The target, an IS110 family transposase from Verrucomicrobiaceae: MNPDVVYLGVDVSKDSLDVCFLSESFTLPYTNAGLRKLLARIAKHAVPVHVICEASGGYDHPLTDALHEAGVTLSAVNGARVRDFARASKLRAKTDRLDAAVMVHYGTAMHPAPTPKPDPATRRLALLITQRDSLVANRAGYKTRLLQISDRFLCEQTKRCIAHLSKEIAKLEEMMRKVTAESSILSQKSARLDQVVGIGWRSALCLCAQMPELGSLNRREAASLAGVAPFNQDSGRWRGLRRICGGRSPVRRTLYLACLSAVRTNAILKTFYQRLRAAGKPAKVALTACARKLIVLLNAALKNPQMSLA

The starting design, a 71-residue minibinder with four helices: SIVDYLNYILFGGNEIHYKILESLANIYPDLDPKEIFKKFFKKLYEIYPDEFKEVFENDDGLKVLLEIFFD

Computed backbone of the complex, before any changes:
Amino acid sequence: MNPDVVYLGVDVSKDSLDVCFLSESFTLPYTNAGLRKLLARIAKHAVPVHVICEASGGYDHPLTDALHEAGVTLSAVNGARVRDFARASKLRAKTDRLDAAVMVHYGTAMHPAPTPKPDPATRRLALLITQRDSLVANRAGYKTRLLQISDRFLCEQTKRCIAHLSKEIAKLEEMMRKVTAESSILSQKSARLDQVVGIGWRSALCLCAQMPELGSLNRREAASLAGVAPFNQDSGRWRGLRRICGGRSPVRRTLYLACLSAVRTNAILKTFYQRLRAAGKPAKVALTACARKLIVLLNAALKNPQMSLA
Amino acid sequence: SIVDYLNYILFGGNEIHYKILESLANIYPDLDPKEIFKKFFKKLYEIYPDEFKEVFENDDGLKVLLEIFFD
């Protein structure tokens, strides 16, 4: 946090990394090869490099993982704070998307604290969950295709693919439980989340891995990082601007699935849902509001281990 | 639409919901819409058993899904 550090800004997209380094701007593909090229550029520089990027819904994780593994200092910063900084500094940001140069200016002016390397067990659990979700999607594709197949051979072949994927999913789930059991942090955190009526063990593990900040956030931060937006905000209006829609999709999915159960079984959410419905809110609007209330409840439960969960 | 709501919120925009509904409409062309959606949710549970376990085994989650679809 002194003149002996050079800041490097990265604007992360689905397919590309836009980099600002040493007054140069360039784009790399967001692939292992592109990350190795970025790391090679950093390693050649004699002065320590401090990377600044936006903490954004999981898209930043391959970048931040690579930087941490290489021992490169990084700060994954809250995009709202960077946007406020850009506005106050009269930097030209026409959209919600932050560019790499703004990240360099933010780093230089604010000297954000380094983001610590995530707990290895938490990071491992996140990788296992990501792989499990991929296999579930593949299996769902085969199960859906099976609905249309009449040929006996193809039907049996498809069933064998489904059975194989189910076995691999079970192995992943066993490993997820093992990694969790071997970590006191994950064990305690997941057990606490599981105590909330409507949250099962898979949902608890997803939250631990995909939202490790849970338990240390304020209400607005929790809703923002989870990617829970009001349903009636028109995402079509944000076309071309909707990098924010990349929130934490697995967390959002977990919350909404939990709410489908919890609005009938969790006393706090049941009362809240029923009140909104009585006020004339459509069911999907009421459900979205319950998802926001649920993430706030989960965050509070982790902050206050003795809090009543109803 | 309500199918768009589920697709966006629960499944990240993949089209598996439309494929399930298309299949059911082909199998049951004259069935009442509410009965089609009940079959649709049963198929969702068969396809995604772990994701919908708490919804279908612990409560009236099907009722909430039907409220979303027919509200």

The site is mostly helical. One target surface offers Tyr256, Leu257 and Leu260, and another runs from Val136 to Leu147. Around them lie basic residues, including Arg132, Arg202, Arg264 and Arg277. Throughout, residues numbered up to 71 belong to the binder, and higher numbers to the target. All structures and outcomes are computed, and none has been tested by experiment.

## Variant 1: Asn58

Asn58 to Tyr changes a helix 3 residue that only grazes the target's Ser261 and Thr265. The predicted outcome, compared with the starting design, is a gain.

Tyr58 makes no lasting contact, but Tyr8 now meets Arg252, Val55 meets Leu257 and Ile68 meets Leu287, while Glu51 and Asp60 lose some packing. The benefit is probably indirect. This variant becomes the running best.

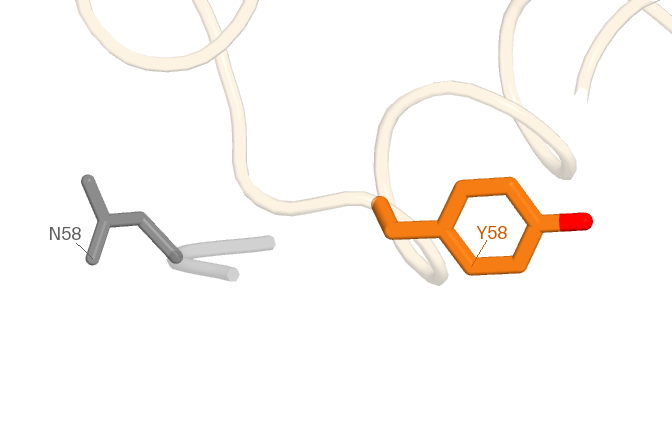
Asn58 to Tyr, with the old side chain gray and the new one orange; target residues, blue in other close-ups, are too distant to appear. In every panel, a dashed line is a polar contact in that particular model; the text counts only contacts that most of the models share.

## Variant 2: Gly12 and Glu54

Gly12 to Leu alters a loop residue that brushes Ser249. Glu54 to His replaces a helix 3 acid that forms a salt bridge with Arg202 and hydrogen bonds with the backbone of Arg202 and Ser203. This variant is predicted to bind far less tightly than the running best.

No reliable bound arrangement emerges. Histidine may be a poor substitute for the carboxylate, or the loop may need glycine's flexibility; the paired mutations leave this open.

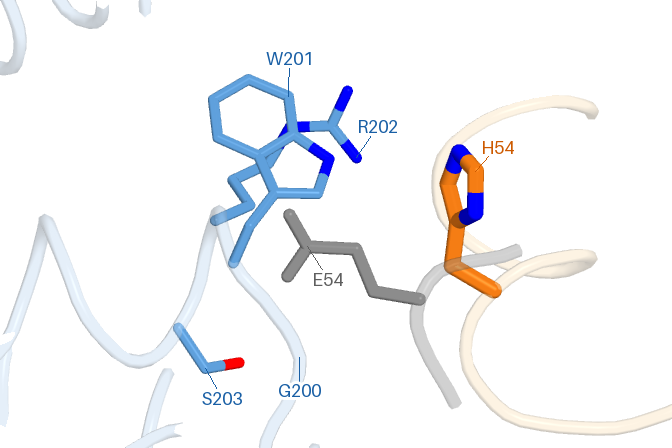
Glu54 to His, beside target residues Gly200, Trp201, Arg202 and Ser203.

## Variant 3: Tyr8 and Phe52

Tyr8 to Leu removes a helix 1 ring touching Ala229, Phe231 and Arg252, and Phe52 to Val removes a helix 3 ring resting on Leu257. Modelled complex formation suffers a large loss.

The binder cannot be placed with confidence. Smaller side chains plausibly leave gaps, though either mutation could be responsible.

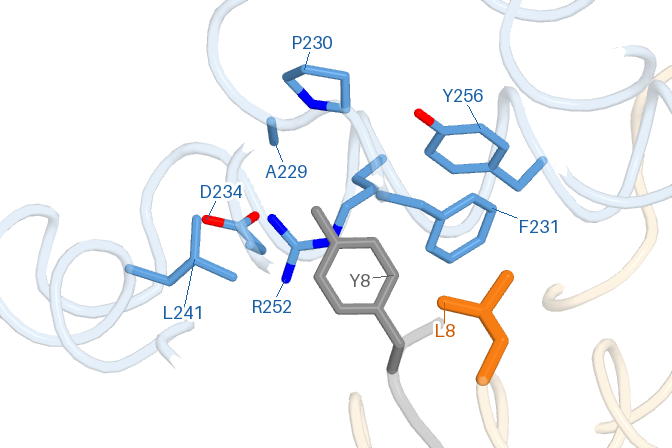
Tyr8 to Leu, overlaid on the earlier pose near the target's Ala229, Phe231, Arg252 and Tyr256.

## Variant 4: Gly13, Glu22 and Val55

Gly13 to Asp, in a loop, and Glu22 to Lys, in helix 2, change residues without stable target contacts. Val55 to Ser changes a helix 3 residue that touches Leu257 and has a backbone hydrogen bond to Ser261. Interaction with the target is expected to be favoured.

Ser55 keeps the Leu257 contact but loses the hydrogen bond. Phe56 now lies against Leu257 and Ser261, and Asp60 returns to Arg264. Perhaps the smaller serine makes room for its neighbour's ring, but its effect is not isolated. All three mutations are carried forward.

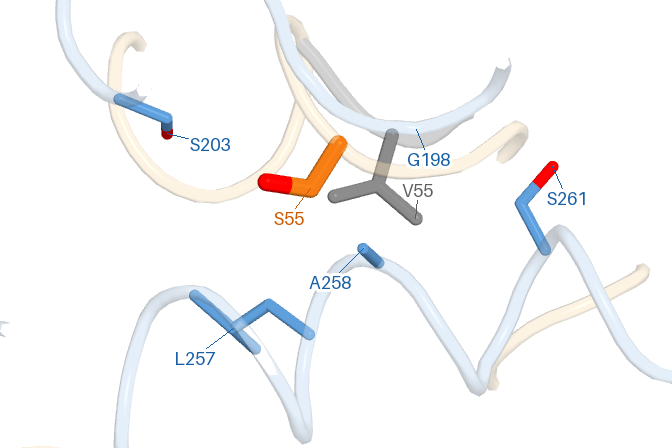
Val55 to Ser, near the target's Ser203, Leu257, Ala258 and Ser261.

## Variant 5: Phe11, Lys43 and Phe56

The mutations are Phe11 to Gln, Lys43 to Met and Phe56 to Met. Phe11, in helix 1, touches Arg253; Lys43, in helix 3, skims Leu147; and Phe56, in a loop, covers Leu257, Leu260 and Ser261. In the model, the binder appears to bind much less tightly.

Gln11 touches Arg253 and Ser249, Met43 still skims Leu147, and Met56 misses Leu257. Glu51 also approaches the like-charged Asp133. Thinner hydrophobic cover is one plausible contributor.

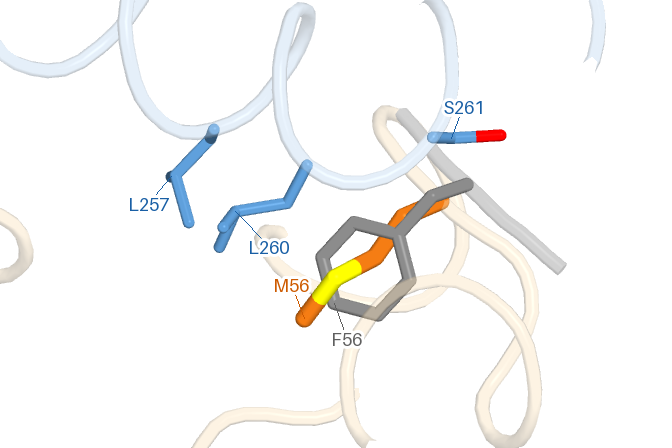
Phe56 to Met, with the target's Leu257, Leu260 and Ser261.

## Variant 6: Glu67

Glu67 to Arg reverses a charge in helix 4, where the glutamate pairs with Arg277, hydrogen-bonds to Tyr273 and touches Ala283. Against the running best, the computed outcome is a large loss.

No convincing pose is found, probably because a salt bridge gives way to repulsion between arginines.

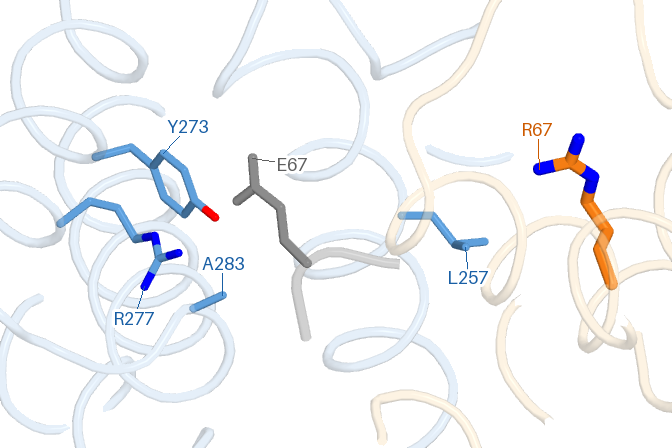
Glu67 to Arg, overlaid on the earlier pose with the target's Tyr273, Arg277 and Ala283.

## Variant 7: Val64

Val64 to Pro affects a helix 4 residue nestled against Leu260 and Arg264. Taken alone, this mutation is predicted to weaken binding greatly.

The binder's placement becomes uncertain. Proline lacks the amide hydrogen used in helical hydrogen bonding, so it may distort this contact helix.

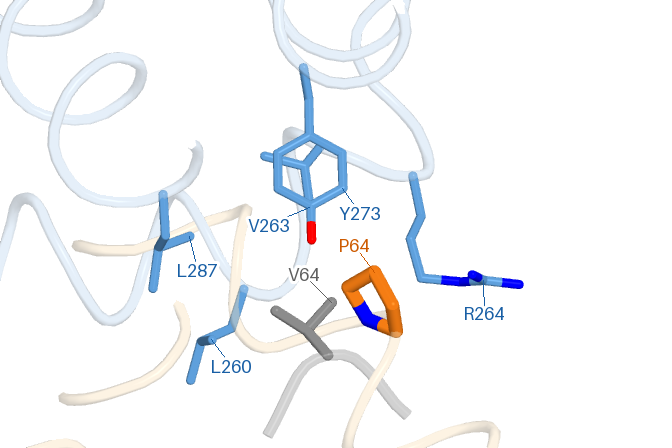
Val64 to Pro, overlaid on the earlier pose near the target's Leu260, Val263 and Arg264.

## Variant 8: Phe56

Phe56 to Ala strips away the loop's ring over Leu257, Leu260 and Ser261. The predicted consequence for complex formation is a large loss.

Ala56 reaches only Leu260, and the contacts of Tyr8 with Phe231 and Ile20 with Thr144 disappear. A methyl group seems too small to span this patch.

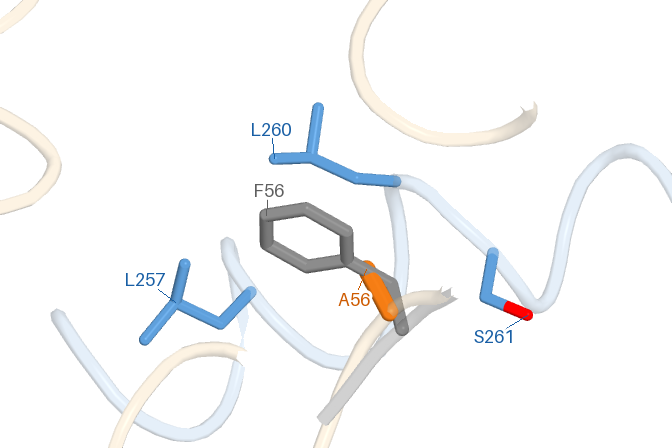
Phe56 to Ala, with the target's Leu257, Leu260 and Ser261.

## Variant 9: Tyr8 and Asp50

Tyr8 to Phe deletes the hydroxyl from a residue that hydrogen-bonds to the Ala229 backbone and touches Pro230, Phe231, Arg252 and Tyr256. Asp50 to Ser removes a helix 3 acid paired with Arg202 but close to Glu173. Interaction is expected to be disfavoured.

The binder adopts a different pose, with Phe8 against Val136, Ala137, Ala140 and Arg253, and Ser50 without a steady partner. Either lost polar interaction may have helped orient it.

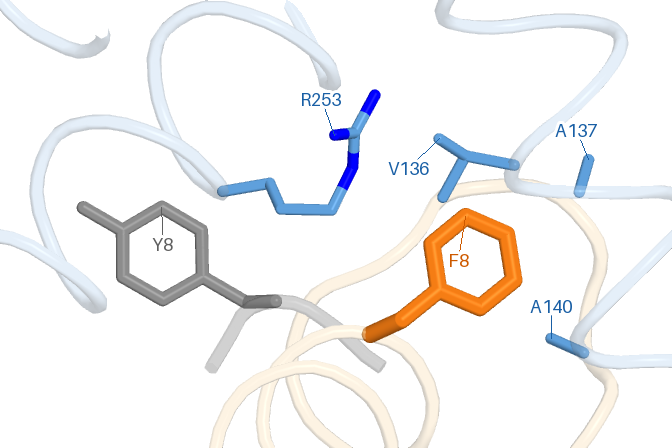
Tyr8 to Phe in the new pose, near the target's Val136, Ala137, Ala140 and Arg253.

## Variant 10: Glu46

Glu46 to Arg changes a helix 3 residue with a backbone hydrogen bond to Lys143. With this mutation, the modelled binder appears to hold less tightly.

The pose changes, and Arg46 has no lasting contact. Arginine could make the same backbone bond, so the trouble may be its positive charge near Lys143.

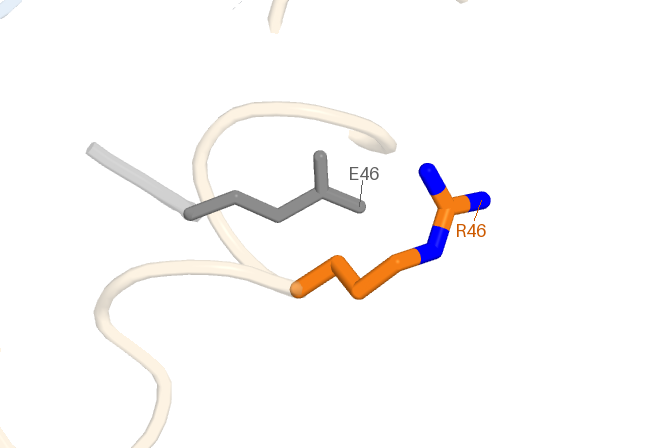
Glu46 to Arg in the new pose, with no target residue near enough to draw.

## Variant 11: Ile16 and Glu67

Ile16 to Asn makes a helix 2 contact with Thr144 polar, while Glu67 to Val removes the partner of Tyr273 and Arg277. Relative to the running best, the predicted outcome is a large loss.

No trustworthy complex results. Valine cannot replace glutamate's polar bonds, which may explain this, although Asn16 could also contribute.

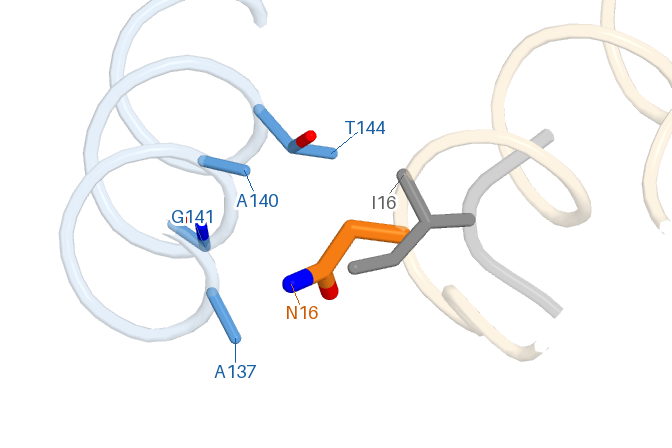
Ile16 to Asn, near the target's Ala137, Ala140, Gly141 and Thr144.

## Variant 12: Glu51

Glu51 to Ile replaces the helix 3 acid paired with Arg132. This variant is expected to bind far less tightly than the running best.

Ile51 touches Leu257, Asp50 leaves Arg202 for Arg132 and Arg139, and Tyr8 loses Phe231. The added hydrophobic contact apparently cannot make up for the disturbed salt bridges.

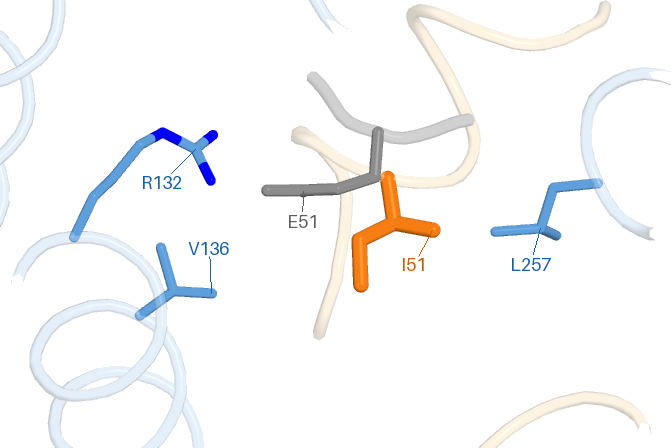
Glu51 to Ile, with the target's Arg132, Val136 and Leu257.

## Variant 13: Pro49

Pro49 to Gln alters a helix 3 residue in marginal contact with Lys143. Computed complex formation shows a gain.

Gln49 has no steady partner, but Asp50 moves from Arg202 to Arg139, escaping the like-charged Glu173, and Glu51 adds contacts with Val136 and Arg139. Removing proline may let the helix present these acids better. The mutation is kept.

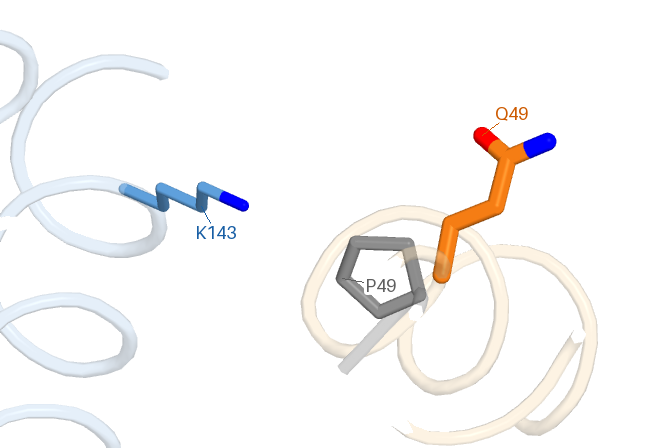
Pro49 to Gln, beside the target's Lys143.

## Variant 14: Glu67

Glu67 to Trp puts a large ring in place of the acid bonded to Tyr273 and Arg277. Interaction is predicted to be disfavoured.

The pose shifts, and Trp67 lies against Val263, Tyr273 and Gln274, while Asp50 returns to Arg202 and the vicinity of Glu173. Aromatic packing seems to compensate only partly for the lost salt bridge.

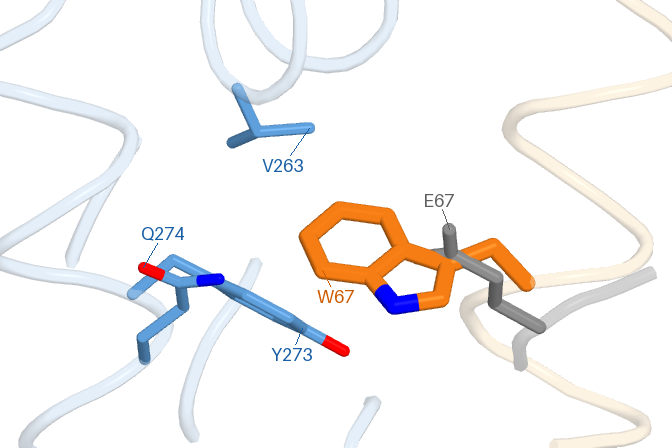
Glu67 to Trp in the new pose, with the target's Val263, Tyr273 and Gln274.

## Variant 15: Ile27 and Lys63

Ile27 to Leu reshapes a helix 2 residue with no stable target contact. Lys63 to Asp reverses a helix 4 charge close to Arg264. In the model, the binder appears to bind more tightly.

Leu27 reaches Leu147 and Gln148, and Asp63 forms a salt bridge with Arg264. Backbone hydrogen bonds now join Leu10 to Arg253 and Gly12 to Ser249 and Arg252, though some other contacts lapse. Turning repulsion into attraction probably helps, as may the new packing. Both mutations are carried forward.

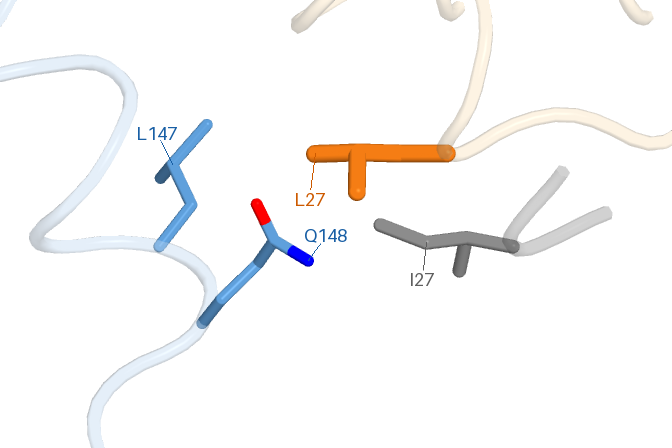
Ile27 to Leu in the new pose, with the target's Leu147 and Gln148.

## Variant 16: Phe56

Phe56 to Tyr adds a hydroxyl to the ring covering Leu257, Leu260 and Ser261. Compared with the running best, the predicted outcome is a large loss.

Tyr56 retains Leu257 and Ser261 but loses Leu260, and Gly12 loses its backbone hydrogen bonds. The hydroxyl may be too bulky or polar for this spot.

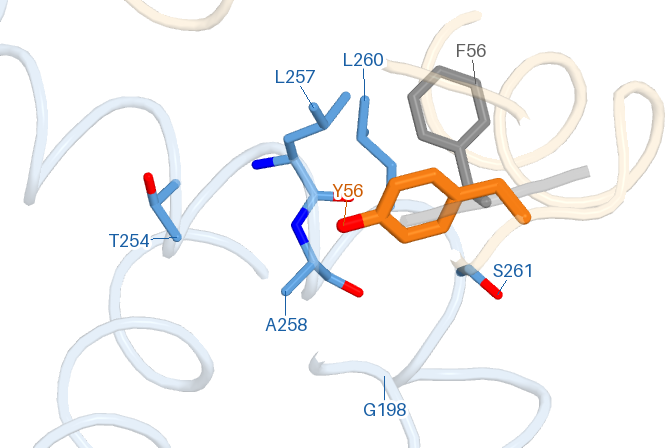
Phe56 to Tyr, near the target's Leu257, Ala258, Leu260 and Ser261.

## The resulting design

The overall best is variant 15: SIVDYLNYILFGDNEIHYKILKSLANLYPDLDPKEIFKKFFKKLYEIYQDEFKESFEYDDGLDVLLEIFFD

It carries Gly13 to Asp, Glu22 to Lys, Ile27 to Leu, Pro49 to Gln, Val55 to Ser, Asn58 to Tyr and Lys63 to Asp. Its interface is modelled with confidence, and its predicted binding is far better than the starting design's.

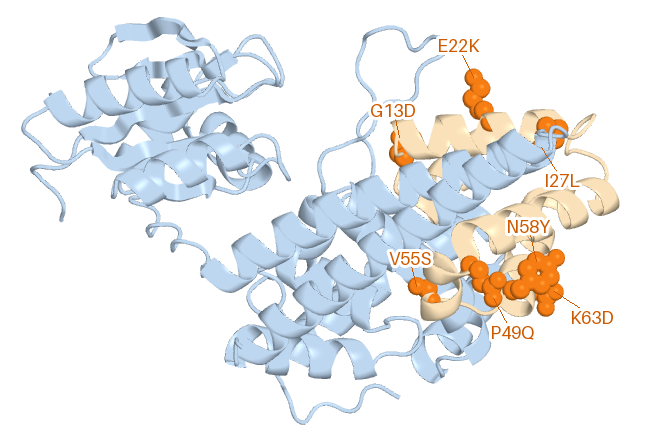
The final complex, with the target pale blue, the binder pale orange and the mutated side chains as orange spheres.

## What this target wants

The predictions favour a hydrophobic centre bordered by acids. Binder residues Phe52, Phe56 and Val64 cover the target's Leu257 and Leu260. Position 56 is especially selective: phenylalanine touches both leucines, whereas alanine, methionine and tyrosine each miss one. Tyr8 and Leu27 extend the packing, although neither is tested alone.

Around this centre, Glu51 pairs with Arg132 and Glu67 with Arg277, and single mutations support keeping both. Asp50, Glu54, Asp60 and Asp63 also meet target arginines, with less direct evidence of their value.

The predictions argue against positive charges facing this basic rim, hydrophobic replacements for its salt bridges, and proline at helical positions 49 and 64. They also favour attention to residues just outside the interface, such as 49 and 58, where a mutation can improve the contacts made by others.